Nanobody variants against a TfoX N-terminal domain-containing protein

The target was a TfoX N-terminal domain-containing protein from Alphaproteobacteria.

Target sequence: MAYDEELTARLRAALEGLVGLVEKRMMGAVCFMVDGNMICGADRAKTGERRFLFRVGKDHQDEALARPGAKLMEMGGRTMSGFIFVDAEDCGDDALRSWVALALDFVGTLPPKTEAKR

Starting nanobody sequence: EVQLVESGGGVVQPGGSLRLSCAASGFTFEYYGMSWVRQAPGKGPEWVSYISAVSSTTRYADSVKGRFTISRDNSKNTLYLQMNSLRPEDTALYYCAKPKGFHMLRGLNLSSQGTLVTVSS

This is the structural model for those sequences.
């Protein structure tokens, strides 16, 4: 199981009060979402490293990668533009708040995915 | 409870400048994009400008583009509007606005007061 209870609790506290926040439990992790768009999550790598994941978008990617403990996400040998892993040991509460704000800056420009015209 | 308090309005001559401030409380300011909205006497509300949560994106109404600059200081929970080259048609009550939900498409919260800008010769 890649679930990290402590890191997930830190994200939940940082996101407290965000209108429209939804948690989705996925295999080995919890994903935080707003209006159907992913913001962030936390997990443990198979090698045991504790980390956060943030969706910061392509335009924030270079800034994000300059921060301590940041790495571009890779899946199946492909880089995932705009998705950043952050080592938890490099991410105190002030840094966490800053990462969340960077992700929300990007996500706030996206159209809601769960909207339906009625 | 969301609170937005505007200040910095006043009377200026055409071509003058003013800087508006908006003090925010009751929510995590740095998580939300913010807007300025104005309402001229006898008219409906007009969107003026938008800034994203950490200032990466700004937008302006065509009527103010090039003359107004939106900014924010997240460490002070404060939104700003620098207004240069003011014209009589900029005379209005100015409000800062937070989205009711996360996105502006879900509506806006305005303060009840605003700050008055009068541009007269």
């Amino acid at each position: 199981m890649a679930y990290d209870e402590e890191l997930t609790a830190r994200l939940r506290a940082a996101l407290e009060g965000l209108v429209g926040l939804v948690e989705k439990r996925m295999m080995g992790a919890v994903c935080f979402m707003v209006d159907g768009n992913m913001i962030c999550g936390a997990d443990r790598a198979k090698t045991g490293e504790r980390r956060f994941l943030f969706r910061v978008g392509k335009d924030h990617q270079d800034e994000a990668l300059a921060r301590p403990g940041a790495k571009l996400m890779e899946m199946g040998g492909r880089t995932m533009s705009g998705f950043i892993f952050v080592d938890a040991e490099d991410c105190g509460d002030d840094a966490l708040r800053s990462w969340v704000a960077l992700a929300l800056d990007f996500v706030g420009t996206l159209p809601p995915k769960t909207e339906a015209k009625r | 409870e969301v609170q937005l308090v505007e200040s910095g309005g006043g009377v200026v001559q055409p071509g003058g400048s003013l800087r508006l401030s908006c003090a925010a409380s009751g929510f995590t300011f740095e998580y939300y994009g913010m807007s300025w909205v104005r309402q001229a006497p006898g008219k409906g509300p007009e969107w003026v400008s938008y800034i994203s949560a950490v200032s990466s994106t700004t937008r302006y109404a065509d009527s103010v583009k090039g003359r107004f600059t939106i900014s924010r200081d997240n460490s002070k929970n404060t939104l700003y509007l620098q207004m240069n080259s003011l014209r009589p048609e900029d005379t209005a009550l100015y409000y800062c606005a937070k989205p009711k939900g996360f996105h502006m498409l879900r509506g806006l919260n305005l303060s009840s007061q605003g700050t008055l800008v009068t541009v007269s010769s």

Every structure and every gain, loss or tie described here was computed, not measured.

Step 1. The binder edits p.Ser55Met + p.Ser56Asn ranked far lower than the starting design, which remained the running best. In the binder's second hypervariable loop (CDR2), Ser55 had only grazed target Asp105, while Ser56 had formed hydrogen bonds with target His60 and Asp105. The variant could not be placed reliably on the target. Added bulk or the loss of those bonds may have been responsible, but the two edits were not separated.

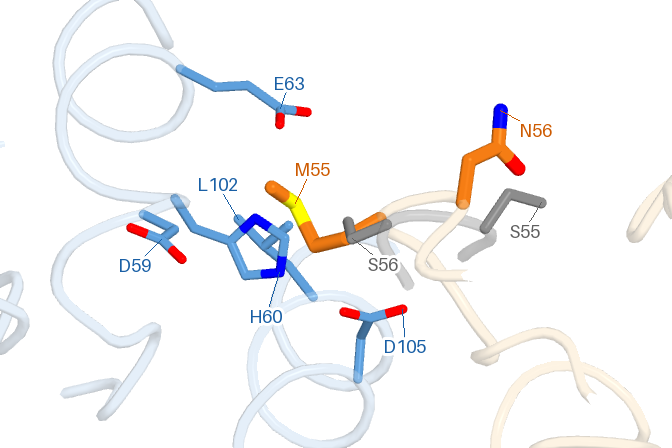
Close-up of p.Ser55Met + p.Ser56Asn laid onto the earlier pose, with old side chains in gray, new ones in orange and target residues, including His60 and Asp105, in blue. Here and below, any dashes link polar atoms that lie close in one sampled model; some don't hold up in repeat predictions, and the text doesn't count them.

Step 2. Combining p.Ser56Tyr + p.His103Arg also ranked far lower. Binder Ser56 had bonded to target His60 and Asp105. Binder His103, in the third hypervariable loop (CDR3), had rested against target Gly108 and Pro112 and hydrogen-bonded to the backbone of Leu110. With both sites altered, no dependable arrangement of the complex emerged, and neither edit could be blamed alone.

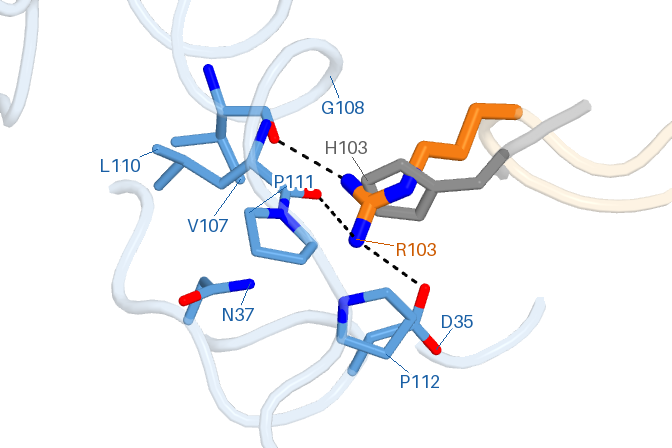
The p.His103Arg edit beside target residues including Gly108, Leu110 and Pro112.

Step 3. With p.Ser55Tyr alone, the design ranked far lower than the running best. The binder's serine had made only marginal contact with target Asp105, yet tyrosine left the binding geometry uncertain. A plausible reading is that this turn of CDR2 had no room for an aromatic ring. A residue with few contacts can still be tightly limited in size.

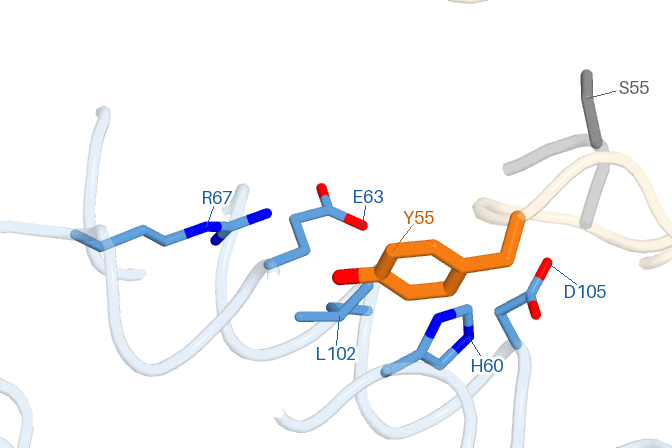
The p.Ser55Tyr variant superimposed on the earlier pose, with target His60, Glu63, Arg67, Leu102 and Asp105.

Step 4. The edit p.Phe102Val ranked higher and became the running best. In CDR3, binder Phe102 had lain against target Leu18, Val34, Leu104, Val107 and Gly108. Valine kept the first three of these partners, and binder Tyr31 gained a contact with target Leu18. The smaller, branched side chain probably fitted this hydrophobic patch more comfortably and let neighbouring residues settle, even though it touched less of the target.

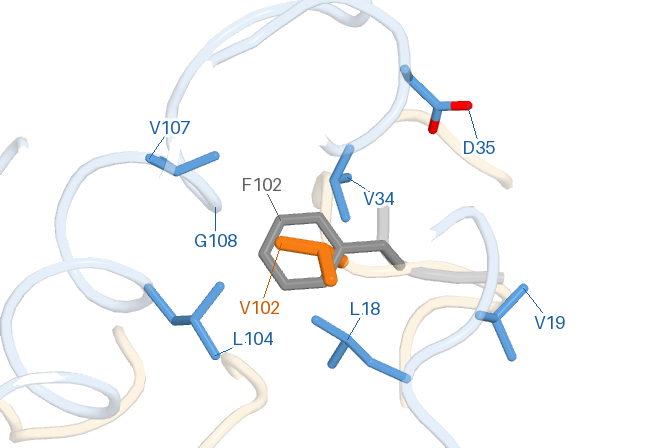
The p.Phe102Val edit among target residues including Leu18, Val34 and Leu104.

Step 5. Introducing p.His103Met left the ranking about level, and the edit was not kept. In the running best, binder His103 had hydrogen-bonded to target Asn37 and the backbones of Val34, Val107 and Leu110, besides touching several nearby residues. Methionine made no consistent contact, and binder Val102 lost its contact with target Leu104. The contacts did not explain why such losses cost so little.

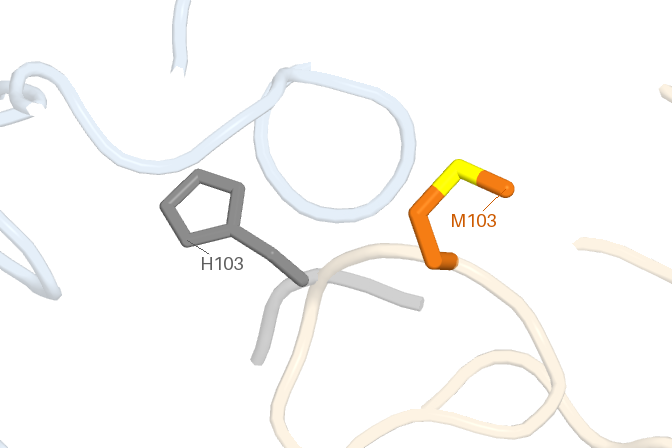
The p.His103Met edit, with the old binder laid onto the new pose and no target residue near enough to draw.

Step 6. The variant carrying p.Val102Ser ranked lower. Binder Val102 had touched target Leu18, Val34 and Leu104, whereas serine kept only Val34 and added side-chain and backbone hydrogen bonds to target Asp35. Binder Tyr31 also lost target Leu18, and binder His103 lost its bond to the backbone of target Leu110. The new polar contacts apparently could not make up for leaving the hydrophobic patch less well covered.

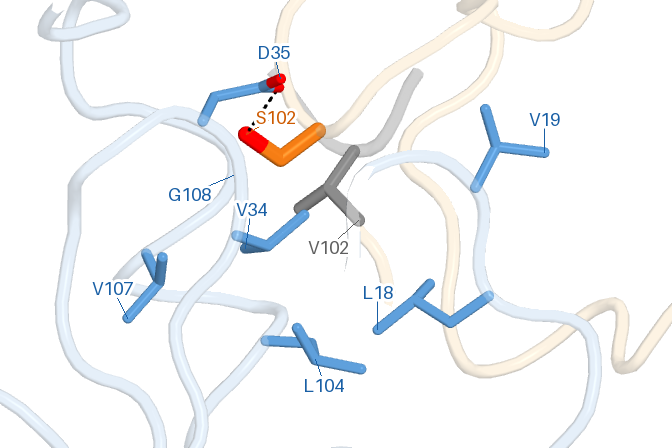
A view of p.Val102Ser with target residues including Leu18, Val34, Asp35 and Leu104.

Step 7. After p.Leu105Tyr, the design ranked higher and took over as the running best, with Val102 retained. Binder Leu105, in CDR3, had contacted only target Pro111. Tyrosine reached both Pro111 and Pro112 and formed a hydrogen bond with target Asp35. Aromatic rings often stack well against proline, so the broader contact, perhaps helped by the new bond, offered a likely explanation.

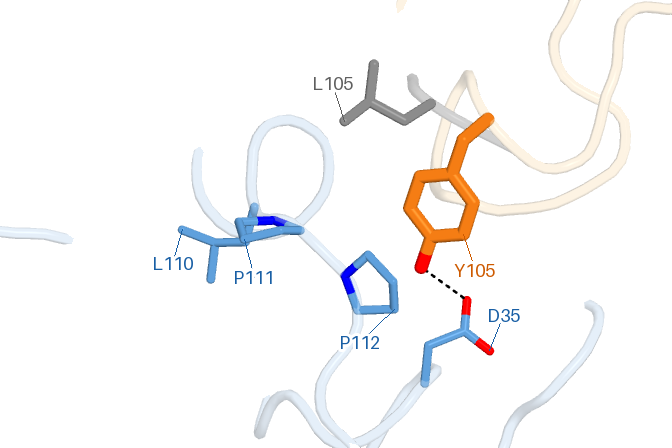
The p.Leu105Tyr edit next to target Asp35, Leu110, Pro111 and Pro112.

Step 8. The edit p.Ser52Asp sent the design far lower in the ranking. Binder Ser52 had formed a hydrogen bond with target Asp105, and the aspartate variant had no trustworthy placement on the target. A serine hydroxyl can donate a hydrogen bond to a carboxylate, but a second carboxylate normally cannot. Repulsion between the two negative charges probably compounded the loss.

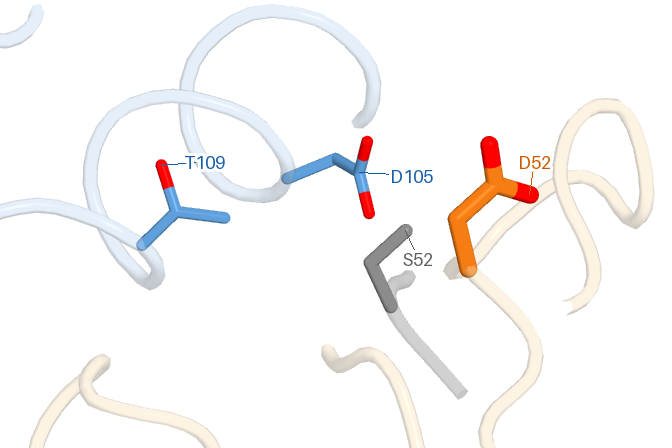
Close-up of p.Ser52Asp with target Asp105 and Thr109.

Step 9. Tried by itself, p.His103Arg ranked lower than the running best. Binder His103 had nestled against target Val34, Asp35, Val107 and Gly108, with hydrogen bonds to Asp35 and the backbones of Val107 and Leu110. Arginine touched only target Pro112. Since methionine had shed the histidine's contacts without a clear penalty in an earlier design, lost bonds were an incomplete explanation. Arginine's length or charge may have suited the site poorly.

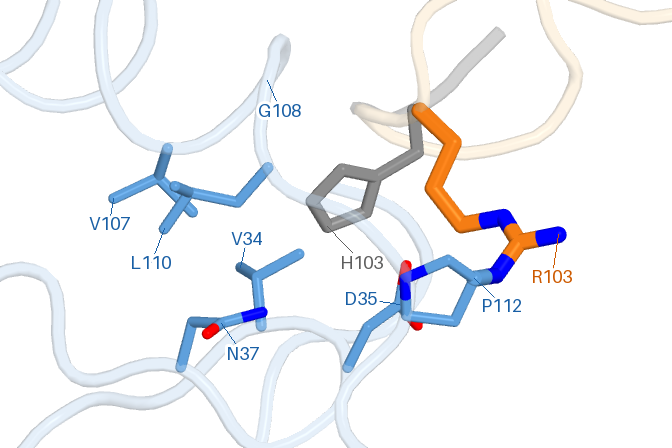
The p.His103Arg edit with target residues including Val34, Asp35, Val107, Leu110 and Pro112.

Step 10. With p.Tyr32Phe, the ranking was essentially unchanged, and the running best stayed in place. This binder position lay in the first hypervariable loop (CDR1), where tyrosine and phenylalanine both leaned on target Leu18. The two side chains differ only by a hydroxyl group, which therefore seemed to contribute little in this design.

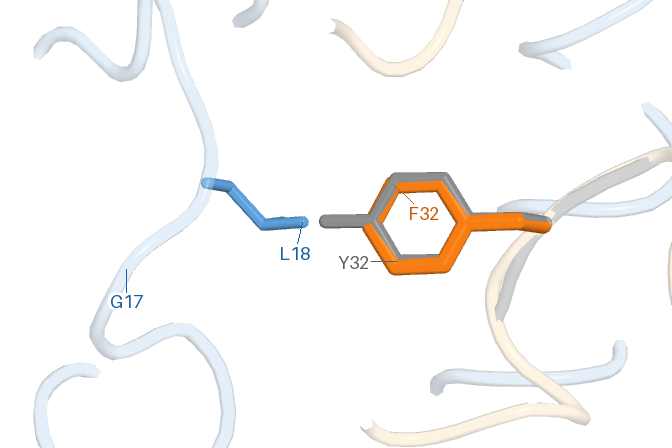
The p.Tyr32Phe edit beside target Gly17 and Leu18.

Step 11. The p.Val54Arg variant ranked far lower. Binder Val54 had sat against target Ala101 and Asp105 and bonded to Asp105 through its backbone. Arginine preserved all of this, added contact with target Leu102 and formed a salt bridge with Glu63, but it also came close to the positive charge of target Arg67. That repulsion, or the cost of confining a long charged side chain, may have outweighed the gains. A new salt bridge has to be judged together with the charges around it.

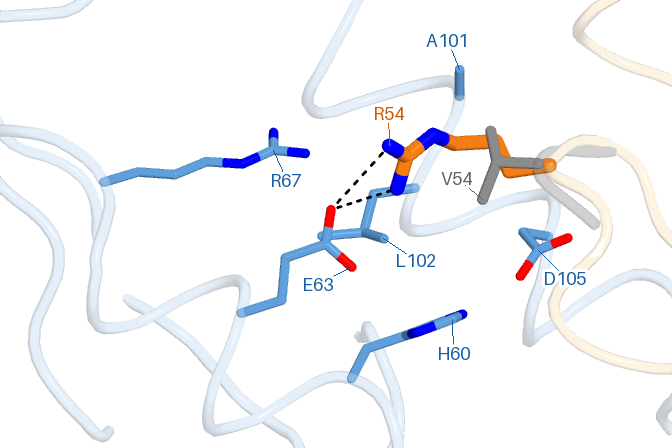
A view of p.Val54Arg with target residues including Glu63, Arg67, Ala101 and Asp105.

Step 12. Together, p.Tyr31Met + p.His103Trp ranked far lower. Binder Tyr31 had hydrogen-bonded to the backbone of target Ala14 and covered Arg97, Val100, Ala101 and Leu104 along a target helix. Binder His103 had bonded to target Asp35 and the backbones of Val107 and Leu110. The variant's position on the target was unresolved. Removing the tyrosine ring or crowding the histidine site could each have done harm, and their effects could not be told apart.

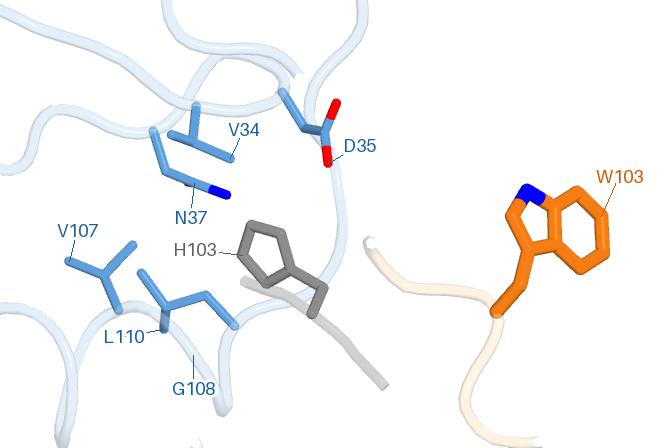
The p.His103Trp edit laid onto the earlier pose, with target residues including Val34, Asp35, Val107 and Leu110.

Step 13. The edit p.Ser52Phe gave a design that ranked lower. The hydrogen bond from binder Ser52 to target Asp105 gave way to ring contacts with Asp105 and Thr109. Binder Val54 gained target Leu102, but binder Glu30 lost target Ala101, and target Asp105 lost both its packing with binder Ala53 and its bond to binder Ser56. The bulky ring appeared to unsettle the polar network around the aspartate.

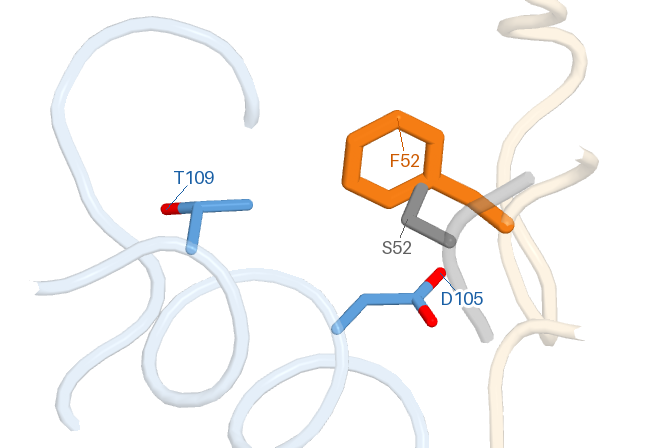
The p.Ser52Phe edit near target Asp105 and Thr109.

Step 14. The pair p.Tyr32Leu + p.Ser55Gly ranked higher, and both edits joined Val102 and Tyr105 in the running best. Binder Leu32 only brushed target Leu18, on which the tyrosine had rested, while binder Gly55 kept the serine's backbone hydrogen bond to target Asp105. No new contact accounted for the gain. Glycine may have eased the CDR2 turn, consistent with the poor results for variants with larger residues there, but neither edit was tested alone.

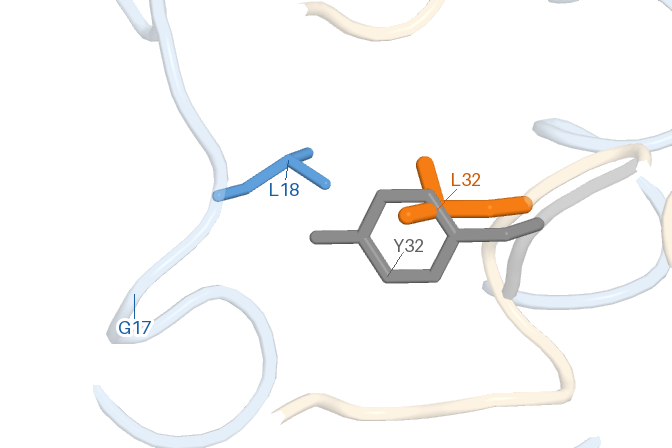
Close-up of p.Tyr32Leu with target Gly17 and Leu18.

Step 15. The design with p.Glu30Gly roughly tied with the running best and was not carried forward. Binder Glu30 had formed a salt bridge with target Arg97 and touched Ala101. Glycine scarcely reached Ala101, and binder Tyr31 lost its contact with target Arg97. The salt bridge seemed to be worth little, as is common when water competes for both charges.

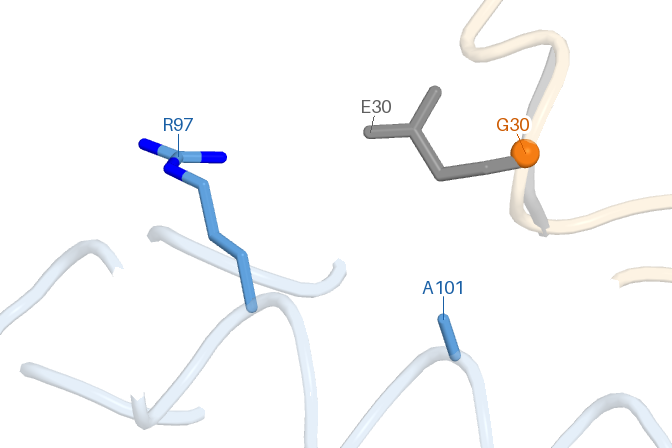
The p.Glu30Gly edit alongside target Arg97 and Ala101.

Step 16. Applying p.Ser52Gly moved the design lower in the ranking. Binder Ser52 had hydrogen-bonded to target Asp105, which glycine hardly contacted. Binder Thr57 picked up a bond to the same aspartate, but this apparently did not compensate. Alongside the aspartate and phenylalanine variants, the result suggested that binder position 52 needed the serine hydroxyl and that small size alone was insufficient.

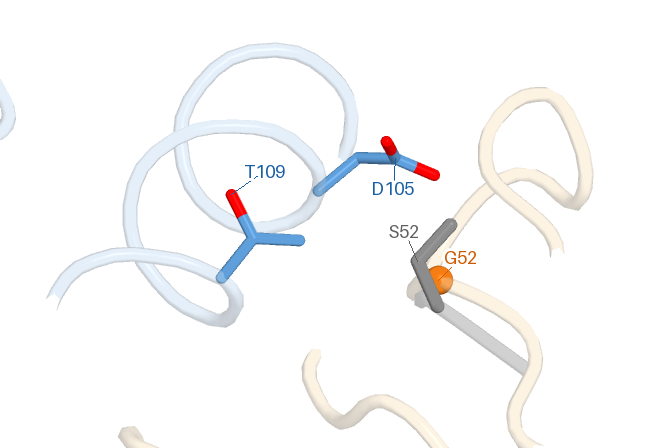
A view of p.Ser52Gly with target Asp105 and Thr109.

Step 17. The combination p.Tyr50Asn + p.Ser52Pro ranked far lower. Binder Tyr50 had lightly touched target Gly108 and Thr109, and asparagine made no lasting contact. Binder Pro52 lay against target Asp105 without the serine's hydrogen bond. Although binder Tyr31 gained packing with target Ala14, binder Ala53 and Val54 no longer packed against target Asp105, and binder Ser56 lost its bond to target His60. Proline may have distorted CDR2, though the share due to each edit remained unknown.

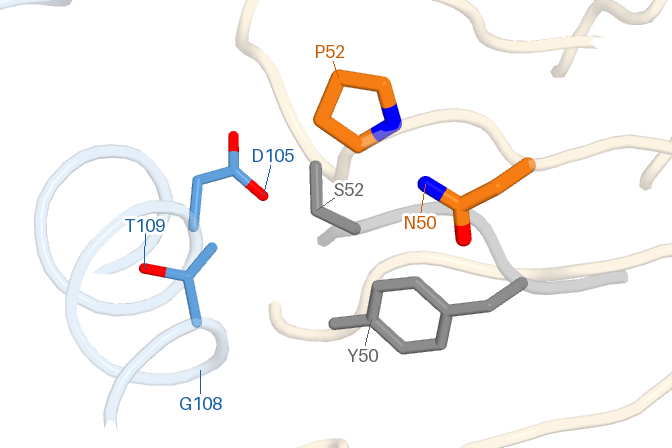
The edits p.Tyr50Asn + p.Ser52Pro with target Asp105, Gly108 and Thr109.

The best design overall came from step 14 and carried p.Tyr32Leu + p.Ser55Gly + p.Phe102Val + p.Leu105Tyr. It ranked far higher than the starting design, and its interface was predicted with confidence.

Final nanobody sequence: EVQLVESGGGVVQPGGSLRLSCAASGFTFEYLGMSWVRQAPGKGPEWVSYISAVGSTTRYADSVKGRFTISRDNSKNTLYLQMNSLRPEDTALYYCAKPKGVHMYRGLNLSSQGTLVTVSS

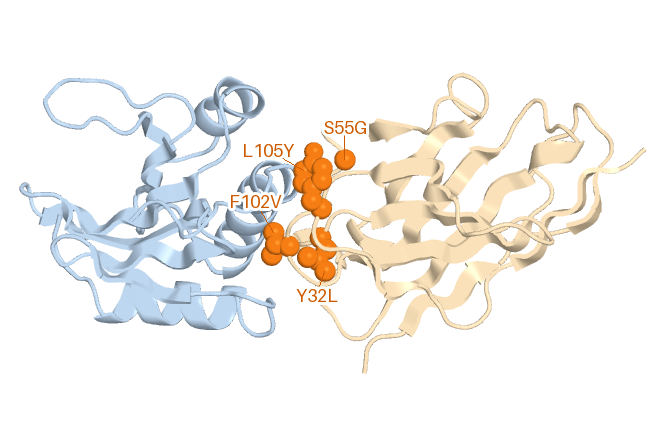
The whole final complex, with the target in pale blue, the binder in pale orange and the side chains that differ from the start as orange spheres.

The predictions favored a binder that surrounded target Asp105 with a compact CDR2. Binder Ser52 and Ser56 supplied side-chain hydrogen bonds, with Ser56 also reaching target His60, and binder Ala53, Val54 and Gly55 supplied backbone bonds. Every replacement tried for Ser52 ranked lower. Acid at binder position 52, arginine at 54 and a bulky ring at 55 were the clearest things to avoid.

In CDR3, the predictions favored a modest hydrophobic side chain at binder position 102, facing target Leu18, Val34 and Leu104, where valine outranked both phenylalanine and serine. At binder position 105 they favored tyrosine, which in the final model lay against target Leu110, Pro111 and Pro112 without its earlier bond to Asp35. Binder position 103 accepted histidine or methionine, but arginine was disfavored. Binder Arg106 paired with target Asp35, although its contribution was never tested.

In CDR1, binder Tyr31 covered the target helix from Arg97 to Leu104 and appeared worth keeping, though it was never edited alone. Binder positions 30 and 32 were more tolerant. Across the interface, the predictions favored side chains of suitable size and charge over those that merely made more contacts.